The target, a bacterial DNA-binding protein: MKTHTSLRQRFGARVRQLRKEKTDLSQEAFADKVGFARSYFGRVETGKANPSLDAIQTIAEGLGVEVSALFEDDD

The starting binder, a nanobody (VHH): EVQLVESGGGLVQPGGSLRLSCAASQFSIDDFVRIGWVRRAPGKGEELVARINPSKGKTYYADSVKGRFTISADISKNTAYLQMNSLRVEDTAVYYCAKAFVNTTDPFLFDIWGQGTLVTVSS

Structure prediction before any mutation:
């Protein structure tokens, strides 16, 4: 049975991509910077968490990007 | 049970050709994914040699393989391919098929990996 790619998985991959492109921070250091538990942010980047709109805004601010950039397909 | 299965590796002389296959199961390659081929030579790090977005047809090639390797996908067979022409001894490596949701060369952004297939280029 084929499964569809979840929004959480795509979002998490995009967050990780932008963190590596826009910052020098490890996953853990970024979580510390923005005030997330390290395990929670790890689950965000792996698509295992369902972040709130407030969490999404916090991530965008921490990365220095607009919220819309977190949802762009770079193809 | 989400899998990528590589095939097509083997021993070939310099100047020869091989075609690698990467069959996906339990997810569609036409669904917001990129399929890449990453190679690992003995004593060396991993190198992304090619990547394709099957739904949009966009490709990436490492400079080391441009003009010699061609990546393609057949959505109806849920399979990606790497055509390797004009092979050189330095192309000897284990070739892994891998999946990502974003354009990347970073191995940590590929979330599903095949077991690898050995390509040996030797006279």
């Amino acid at each position: 049975m084929k499964t569809h790619t979840s929004l959480r998985q795509r979002f998490g991959a995009r967050v990780r991509q932008l963190r590596k492109e826009k910052t020098d921070l490890s996953q853990e250091a970024f979580a510390d910077k923005v005030g997330f538990a390290r395990s929670y942010f790890g689950r965000v980047e792996t698509g295992k968490a369902n972040p709130s709109l407030d969490a999404i805004q916090t991530i965008a601010e921490g990365l220095g990007v607009e919220v819309s950039a977190l949802f762009e397909d770079d193809d | 049970e989400v899998q990528l299965v590589e095939s097509g590796g083997g021993l070939v002389q310099p100047g020869g050709s091989l075609r690698l296959s990467c069959a996906a199961s339990q997810f569609s390659i036409d669904d917001f994914v990129r399929i890449g081929w990453v190679r690992r030579a003995p004593g060396k790090g991993e190198e992304l040699v090619a990547r394709i977005n099957p739904s949009k047809g966009k490709t990436y090639y490492a400079d080391s393989v441009k003009g010699r390797f061609t990546i393609s996908a057949d959505i109806s067979k849920n399979t990606a391919y790497l055509q390797m022409n004009s092979l050189r001894v330095e192309d000897t490596a284990v070739y892994y098929c891998a999946k990502a949701f974003v354009n990347t060369t970073d191995p940590f952004l590929f979330d599903i990996w095949g077991q690898g297939t050995l390509v040996t280029v030797s006279s």

The site on the target had three parts: an N-terminal loop from M1 to T5, a helical surface made of Q9, R10, A13, R14, R16, Q17 and K20, and an acidic C-terminal tail of D73, D74 and D75. Residues are numbered sequentially along each chain, not by an antibody scheme. Every structure and outcome here was computed, so each verdict came from a prediction and none from an experiment. All changes were made in the nanobody, and each mutant was compared with the parent, meaning the best design up to that point.

If I had to sum up the prediction for F27Q, in CDR1, in a word, it would be worse. The change replaced an aromatic ring with a polar amide. Neither the starting design nor this mutant could be placed reliably on the target, so there were no contacts to explain the difference. The parent kept F27.

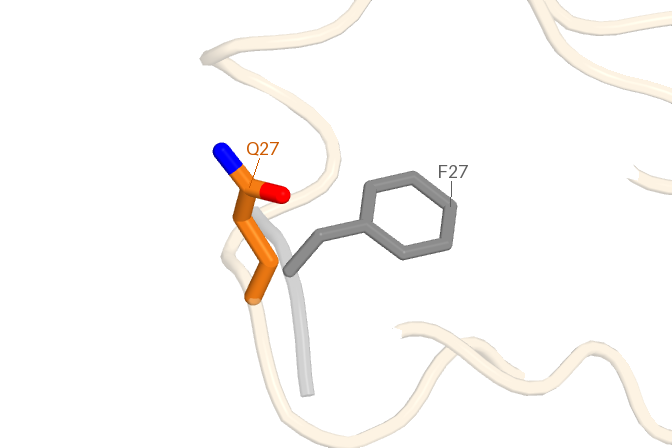
F27Q, with the old binder laid onto the new pose and no target residue near enough to draw; close-ups show the old side chain in gray, the new one in orange and target residues in blue. Only one of the repeated predictions is pictured each time, with dashes for its possible hydrogen bonds; the discussion ignores those that don't recur across predictions.

On this prediction, N103A in CDR3 would make binding stronger. With asparagine, the nanobody had no well-defined position on the target. With alanine it settled into one, in which A103 hydrogen-bonded through its backbone to the target's Q17 and rested against D74. A small side chain may have let the loop fit between helix and tail. This mutant became the parent.

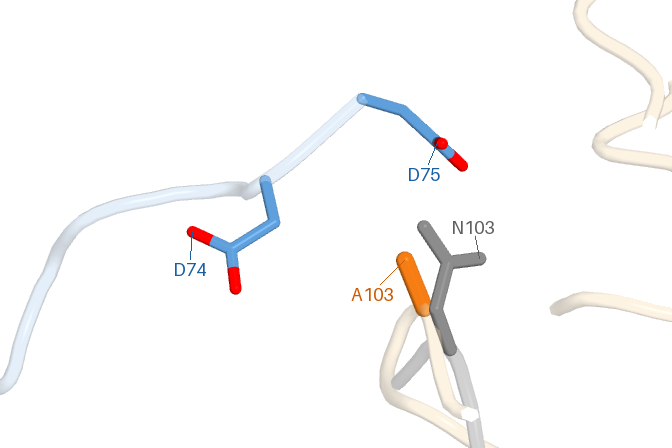
N103A, with the target's D74 and D75.

Per the model, binding after K58I in CDR2 moved neither up nor down to any real degree. Lysine and isoleucine both lay against the target's D75. Elsewhere, the binder's A103 gained contact with D75, while its K56 lost a hydrogen bond to the D75 backbone and its D31 stopped packing against the target's T5. The positive charge at 58 appeared dispensable, but the change was not kept.

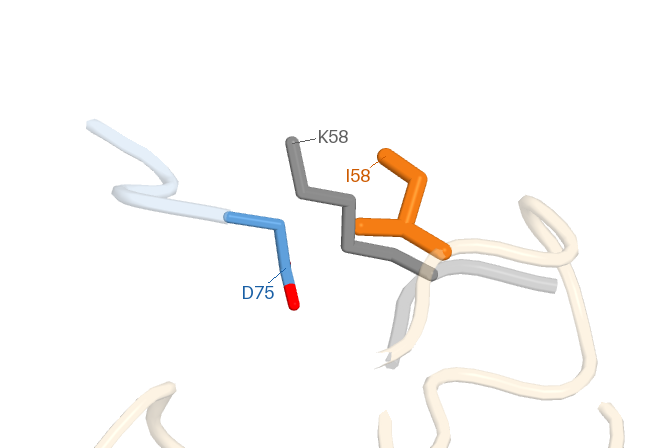
K58I, with the target's D75.

It seemed that D31S, when placed in the parent's CDR1, was unfavorable to predicted binding. D31 had sat against H4 and T5 in the target's N-terminal loop, with hydrogen bonds from its own backbone to T5 and to the backbone of T5. The serine mutant had no dependable placement. Perhaps serine was too short to support that contact, and D31 stayed.

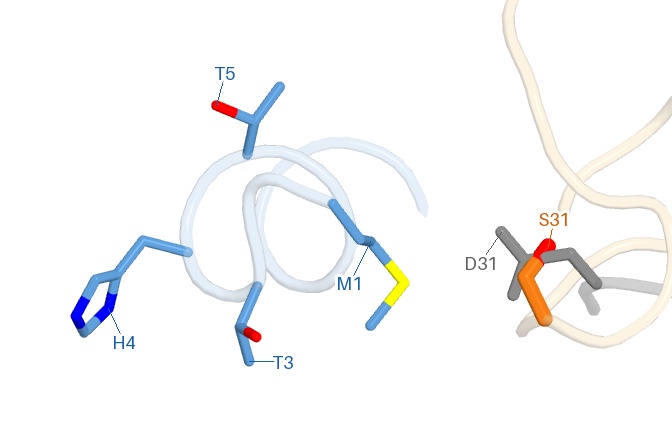
D31S, with the target's M1, T3, H4 and T5.

Set against the parent, L109Y in CDR3 was predicted to underperform it by a wide margin. L109 had nestled against R16, Q17 and K20 of the target helix, whose polar tips sit on carbon stems that a leucine can cover. With tyrosine, no clear binding arrangement emerged. Its larger, rigid ring probably fitted that surface poorly, and the change was dropped.

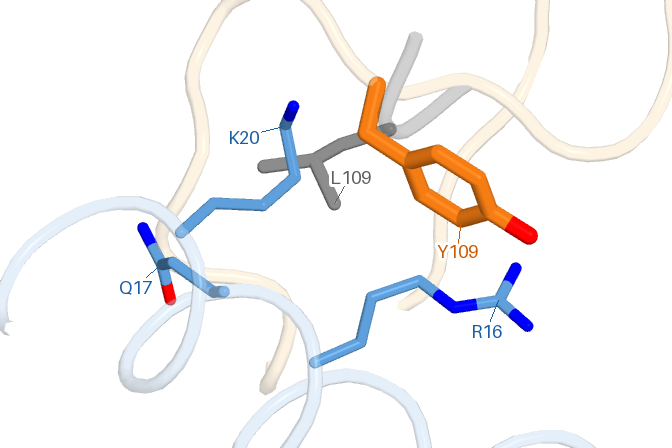
L109Y laid onto the parent's pose, with the target's R16, Q17 and K20.

In brief, the computed verdict on L109D was much worse. An aspartate near the target's R16 and K20 could in principle form salt bridges, yet this mutant gave up leucine's packing and found no reliable pose. Together with the tyrosine result, this suggested that aliphatic shape mattered more here than complementary charge. L109 remained.

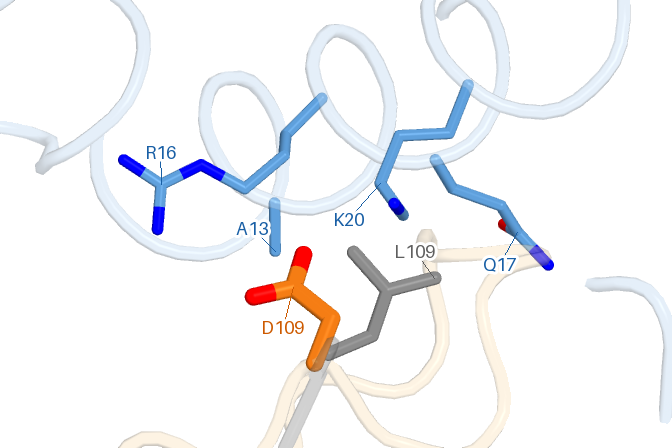
L109D laid onto the parent's pose, with the target's A13, R16, Q17 and K20.

As modelled, A103V in CDR3 would make binding far weaker. Alanine had touched the target's D74 while its backbone bonded to Q17, whereas valine left the nanobody's position uncertain. Since both polar asparagine and nonpolar valine fared worse than alanine, limited room was the likeliest explanation. The parent held on to A103.

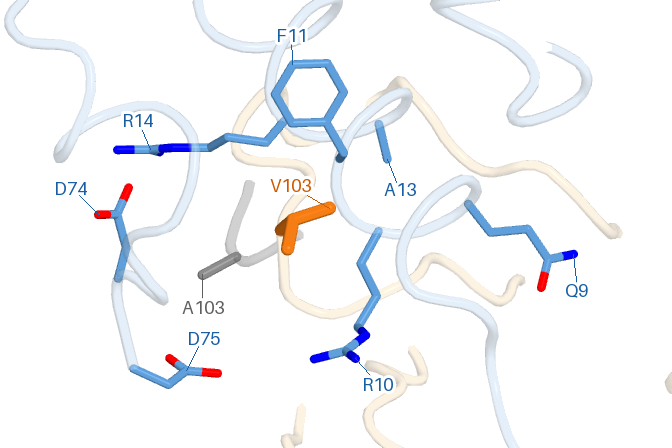
A103V laid onto the parent's pose, with the target's Q9, R10, F11, A13, R14, D74 and D75.

Predicted binding after V102L in CDR3 moved sharply downward relative to the parent. V102 had fitted against A13 and Q17 on the target helix, and the leucine mutant could not be positioned with confidence. Leucine is only one carbon larger, but it branches farther from the backbone and may have held the loop away from the helix. Valine was retained.

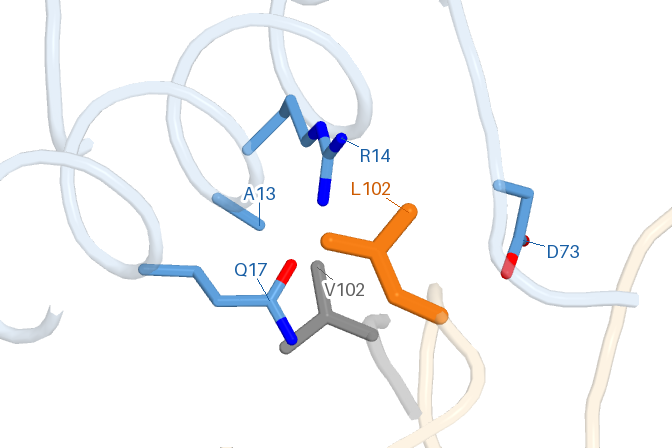
V102L, with the target's A13, R14, Q17 and D73.

Placed in the parent's CDR3, T104V appeared unfavorable to modelled binding. T104 had only grazed the target's Q17, and valine made no consistent contact with the target, although the neighboring A103 picked up the target's D75. These small shifts did not explain the result. The threonine hydroxyl may have helped shape the loop or suited a solvent-facing position, and T104 stayed.

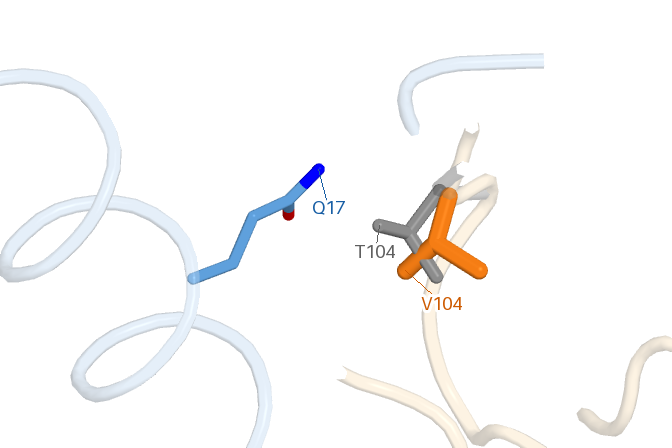
T104V, with the target's Q17.

Compared with the parent, F101H in CDR3 fell far behind in the prediction. F101 had spanned T5 of the target's N-terminal loop and Q9 and A13 of its helix. Histidine preserved a flat ring but added polar nitrogens, and no trustworthy pose remained. Burying those atoms without hydrogen-bond partners would be costly, which may have been the problem. The change was set aside.

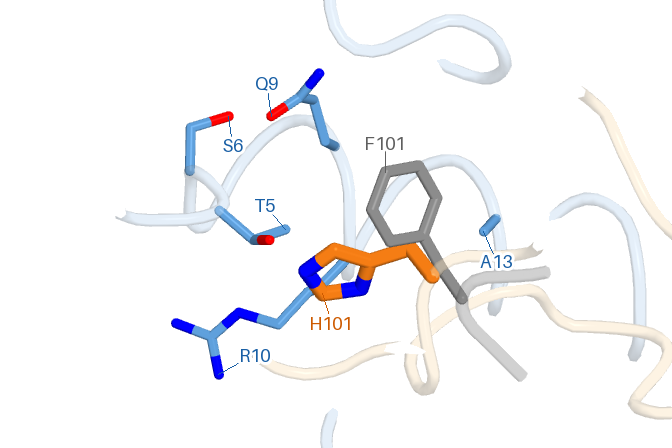
F101H laid onto the parent's pose, with the target's T5, S6, Q9, R10 and A13.

Put in a word, the predicted outcome of F108S in CDR3 was better. Phenylalanine had leaned on the target's K20, and serine formed a hydrogen bond with that same lysine. A small polar partner for the charged tip plausibly suited this spot more than a bulky ring did, particularly with the binder's L109 already packing there. This mutant, carrying N103A and F108S, became the parent.

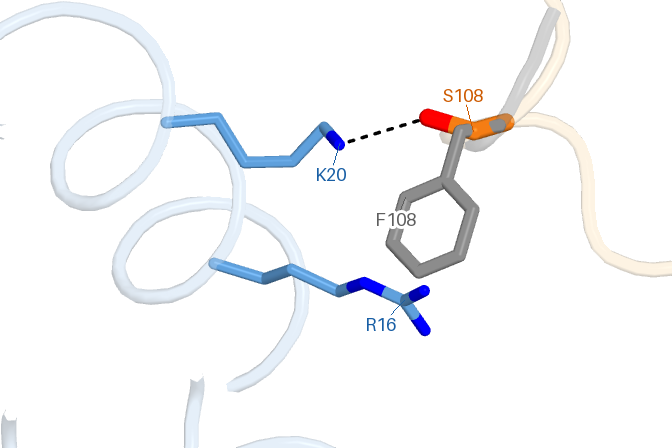
F108S, with the target's R16 and K20.

By this calculation, R34T in CDR1 would make binding much weaker. R34 had formed salt bridges with D73 and D75 in the target's tail. Threonine has neither the charge nor the reach to do so, and the mutant lacked a settled position. The arginine thus looked like an anchor for the acidic tail, and it was kept.

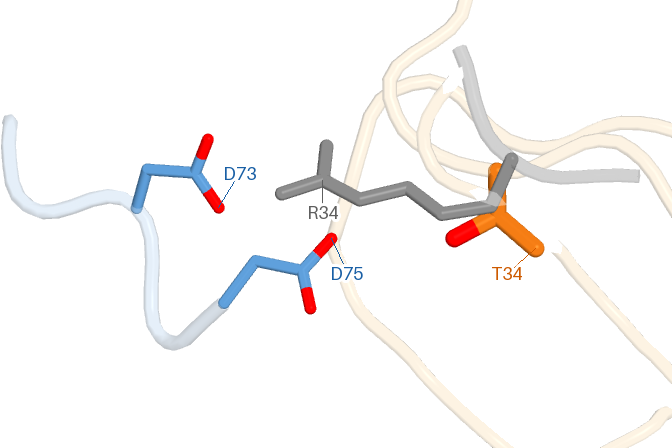
R34T, with the target's D73 and D75.

According to the model, binding after D31K in CDR1 stayed about level with the parent's. The aspartate's hydrogen bonds with the target's T5 gave way to a glancing touch from lysine. Neither those bonds nor the negative charge therefore seemed essential, and the contacts did not settle why lysine was tolerated when serine, in an earlier parent, was not. D31 was carried on.

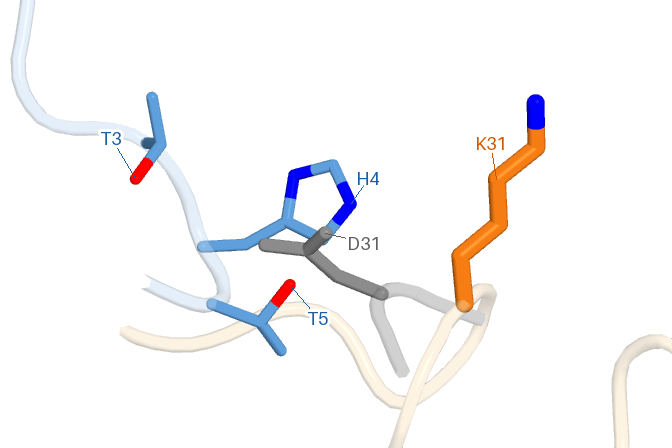
D31K, with the target's T3, H4 and T5.

It seemed from the prediction that N53V, placed in the parent's CDR2, was highly unfavorable to binding. N53 had hydrogen-bonded to the target's D75, while the valine mutant yielded no credible arrangement. An amide can donate a hydrogen bond to an acidic residue and a valine side chain cannot, which probably left the tail short of a polar partner. The parent was unchanged.

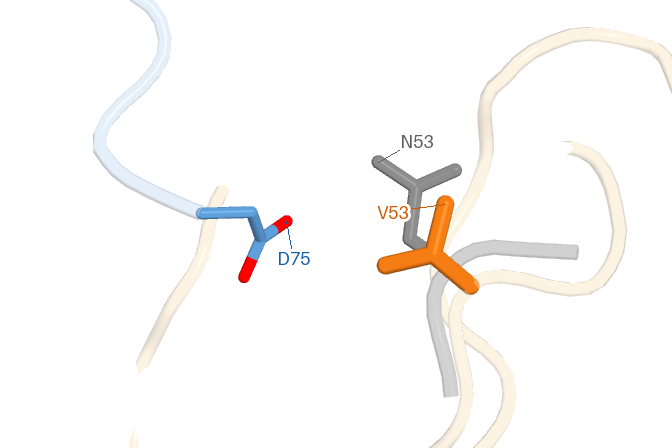
N53V, with the target's D75.

Set beside the parent, F101L in CDR3 was predicted to outperform it by a large margin. Leucine touched the same target residues as phenylalanine had, T5, Q9 and A13, and the binder's F32 lost its contact with T5, so the contacts alone did not account for the gain. A smaller, more flexible side chain that was still nonpolar may have fitted more snugly. F101L joined N103A and F108S in the parent.

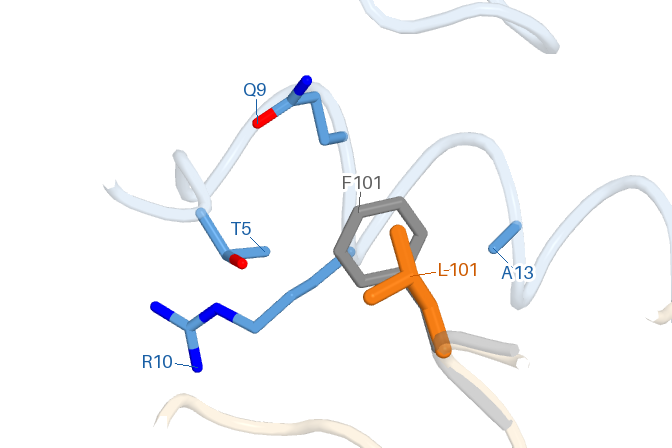
F101L, with the target's T5, Q9, R10 and A13.

If I had to sum up the prediction for V102S in CDR3, it would be far worse. In this parent, valine lay against the target's A13, R14 and Q17. Serine still reached A13 and Q17 but lost R14, and it offered a hydroxyl in place of nonpolar surface. Taken with V102L, this suggested that the position needed both valine's size and its hydrophobicity. The change was not kept.

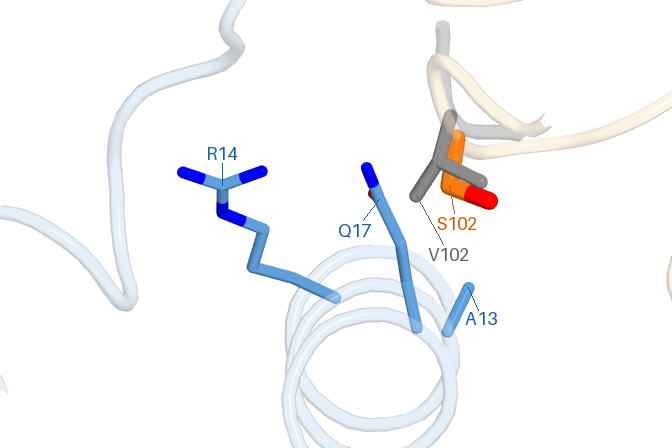
V102S, with the target's A13, R14 and Q17.

The best design of the series carried F101L, N103A and F108S, all in CDR3. It was predicted to bind far better than the starting nanobody, and its interface was modelled with confidence.

Its sequence: EVQLVESGGGLVQPGGSLRLSCAASQFSIDDFVRIGWVRRAPGKGEELVARINPSKGKTYYADSVKGRFTISADISKNTAYLQMNSLRVEDTAVYYCAKALVATTDPSLFDIWGQGTLVTVSS

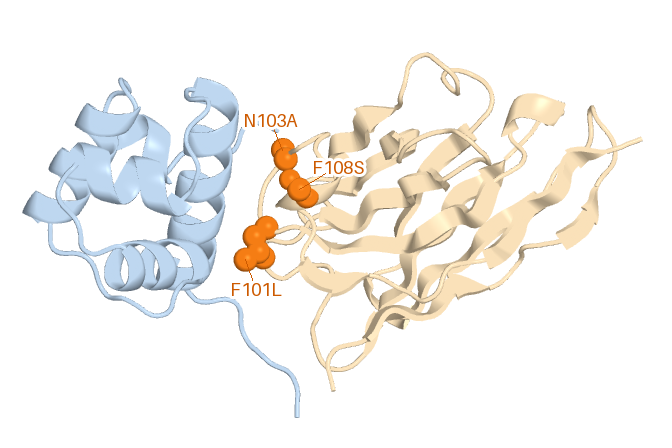
The whole final complex, with the target in pale blue, the nanobody in pale orange and the side chains changed by F101L, N103A and F108S as orange spheres.

Against this target, the predictions favored a CDR3 that met the helix with compact nonpolar side chains. That meant leucine at binder position 101 against the target's T5, Q9 and A13, valine at 102 against A13, R14 and Q17, and leucine at 109 against R16, Q17 and K20. Position 103 did best as alanine, lying against the tail with its backbone bonded to the target's Q17. The target's K20 also took polar partners, a hydrogen bond from the binder's S108 and a salt bridge from its D106, although D106 was never varied.

At the acidic tail, the predictions favored a long positive side chain at binder position 34 and a hydrogen-bond donor at 53, supplied by arginine and asparagine. The binder's K56 added an untested salt bridge to the target's D73, while position 58 accepted lysine or isoleucine. Along the target's N-terminal loop, the binder's Q26 bonded to T3 and its D31 to T5, with lysine tolerated at 31 but not serine.

The changes to avoid in the binder, on these predictions, were extra bulk at 102, 103 or 109, polar or charged side chains at 101, 102 or 109, aromatic rings at 101 or 108, and loss of the tail's partners at 34 and 53. The predictions also favored keeping the binder's F27 and T104, even though neither had a clear role in contacting the target.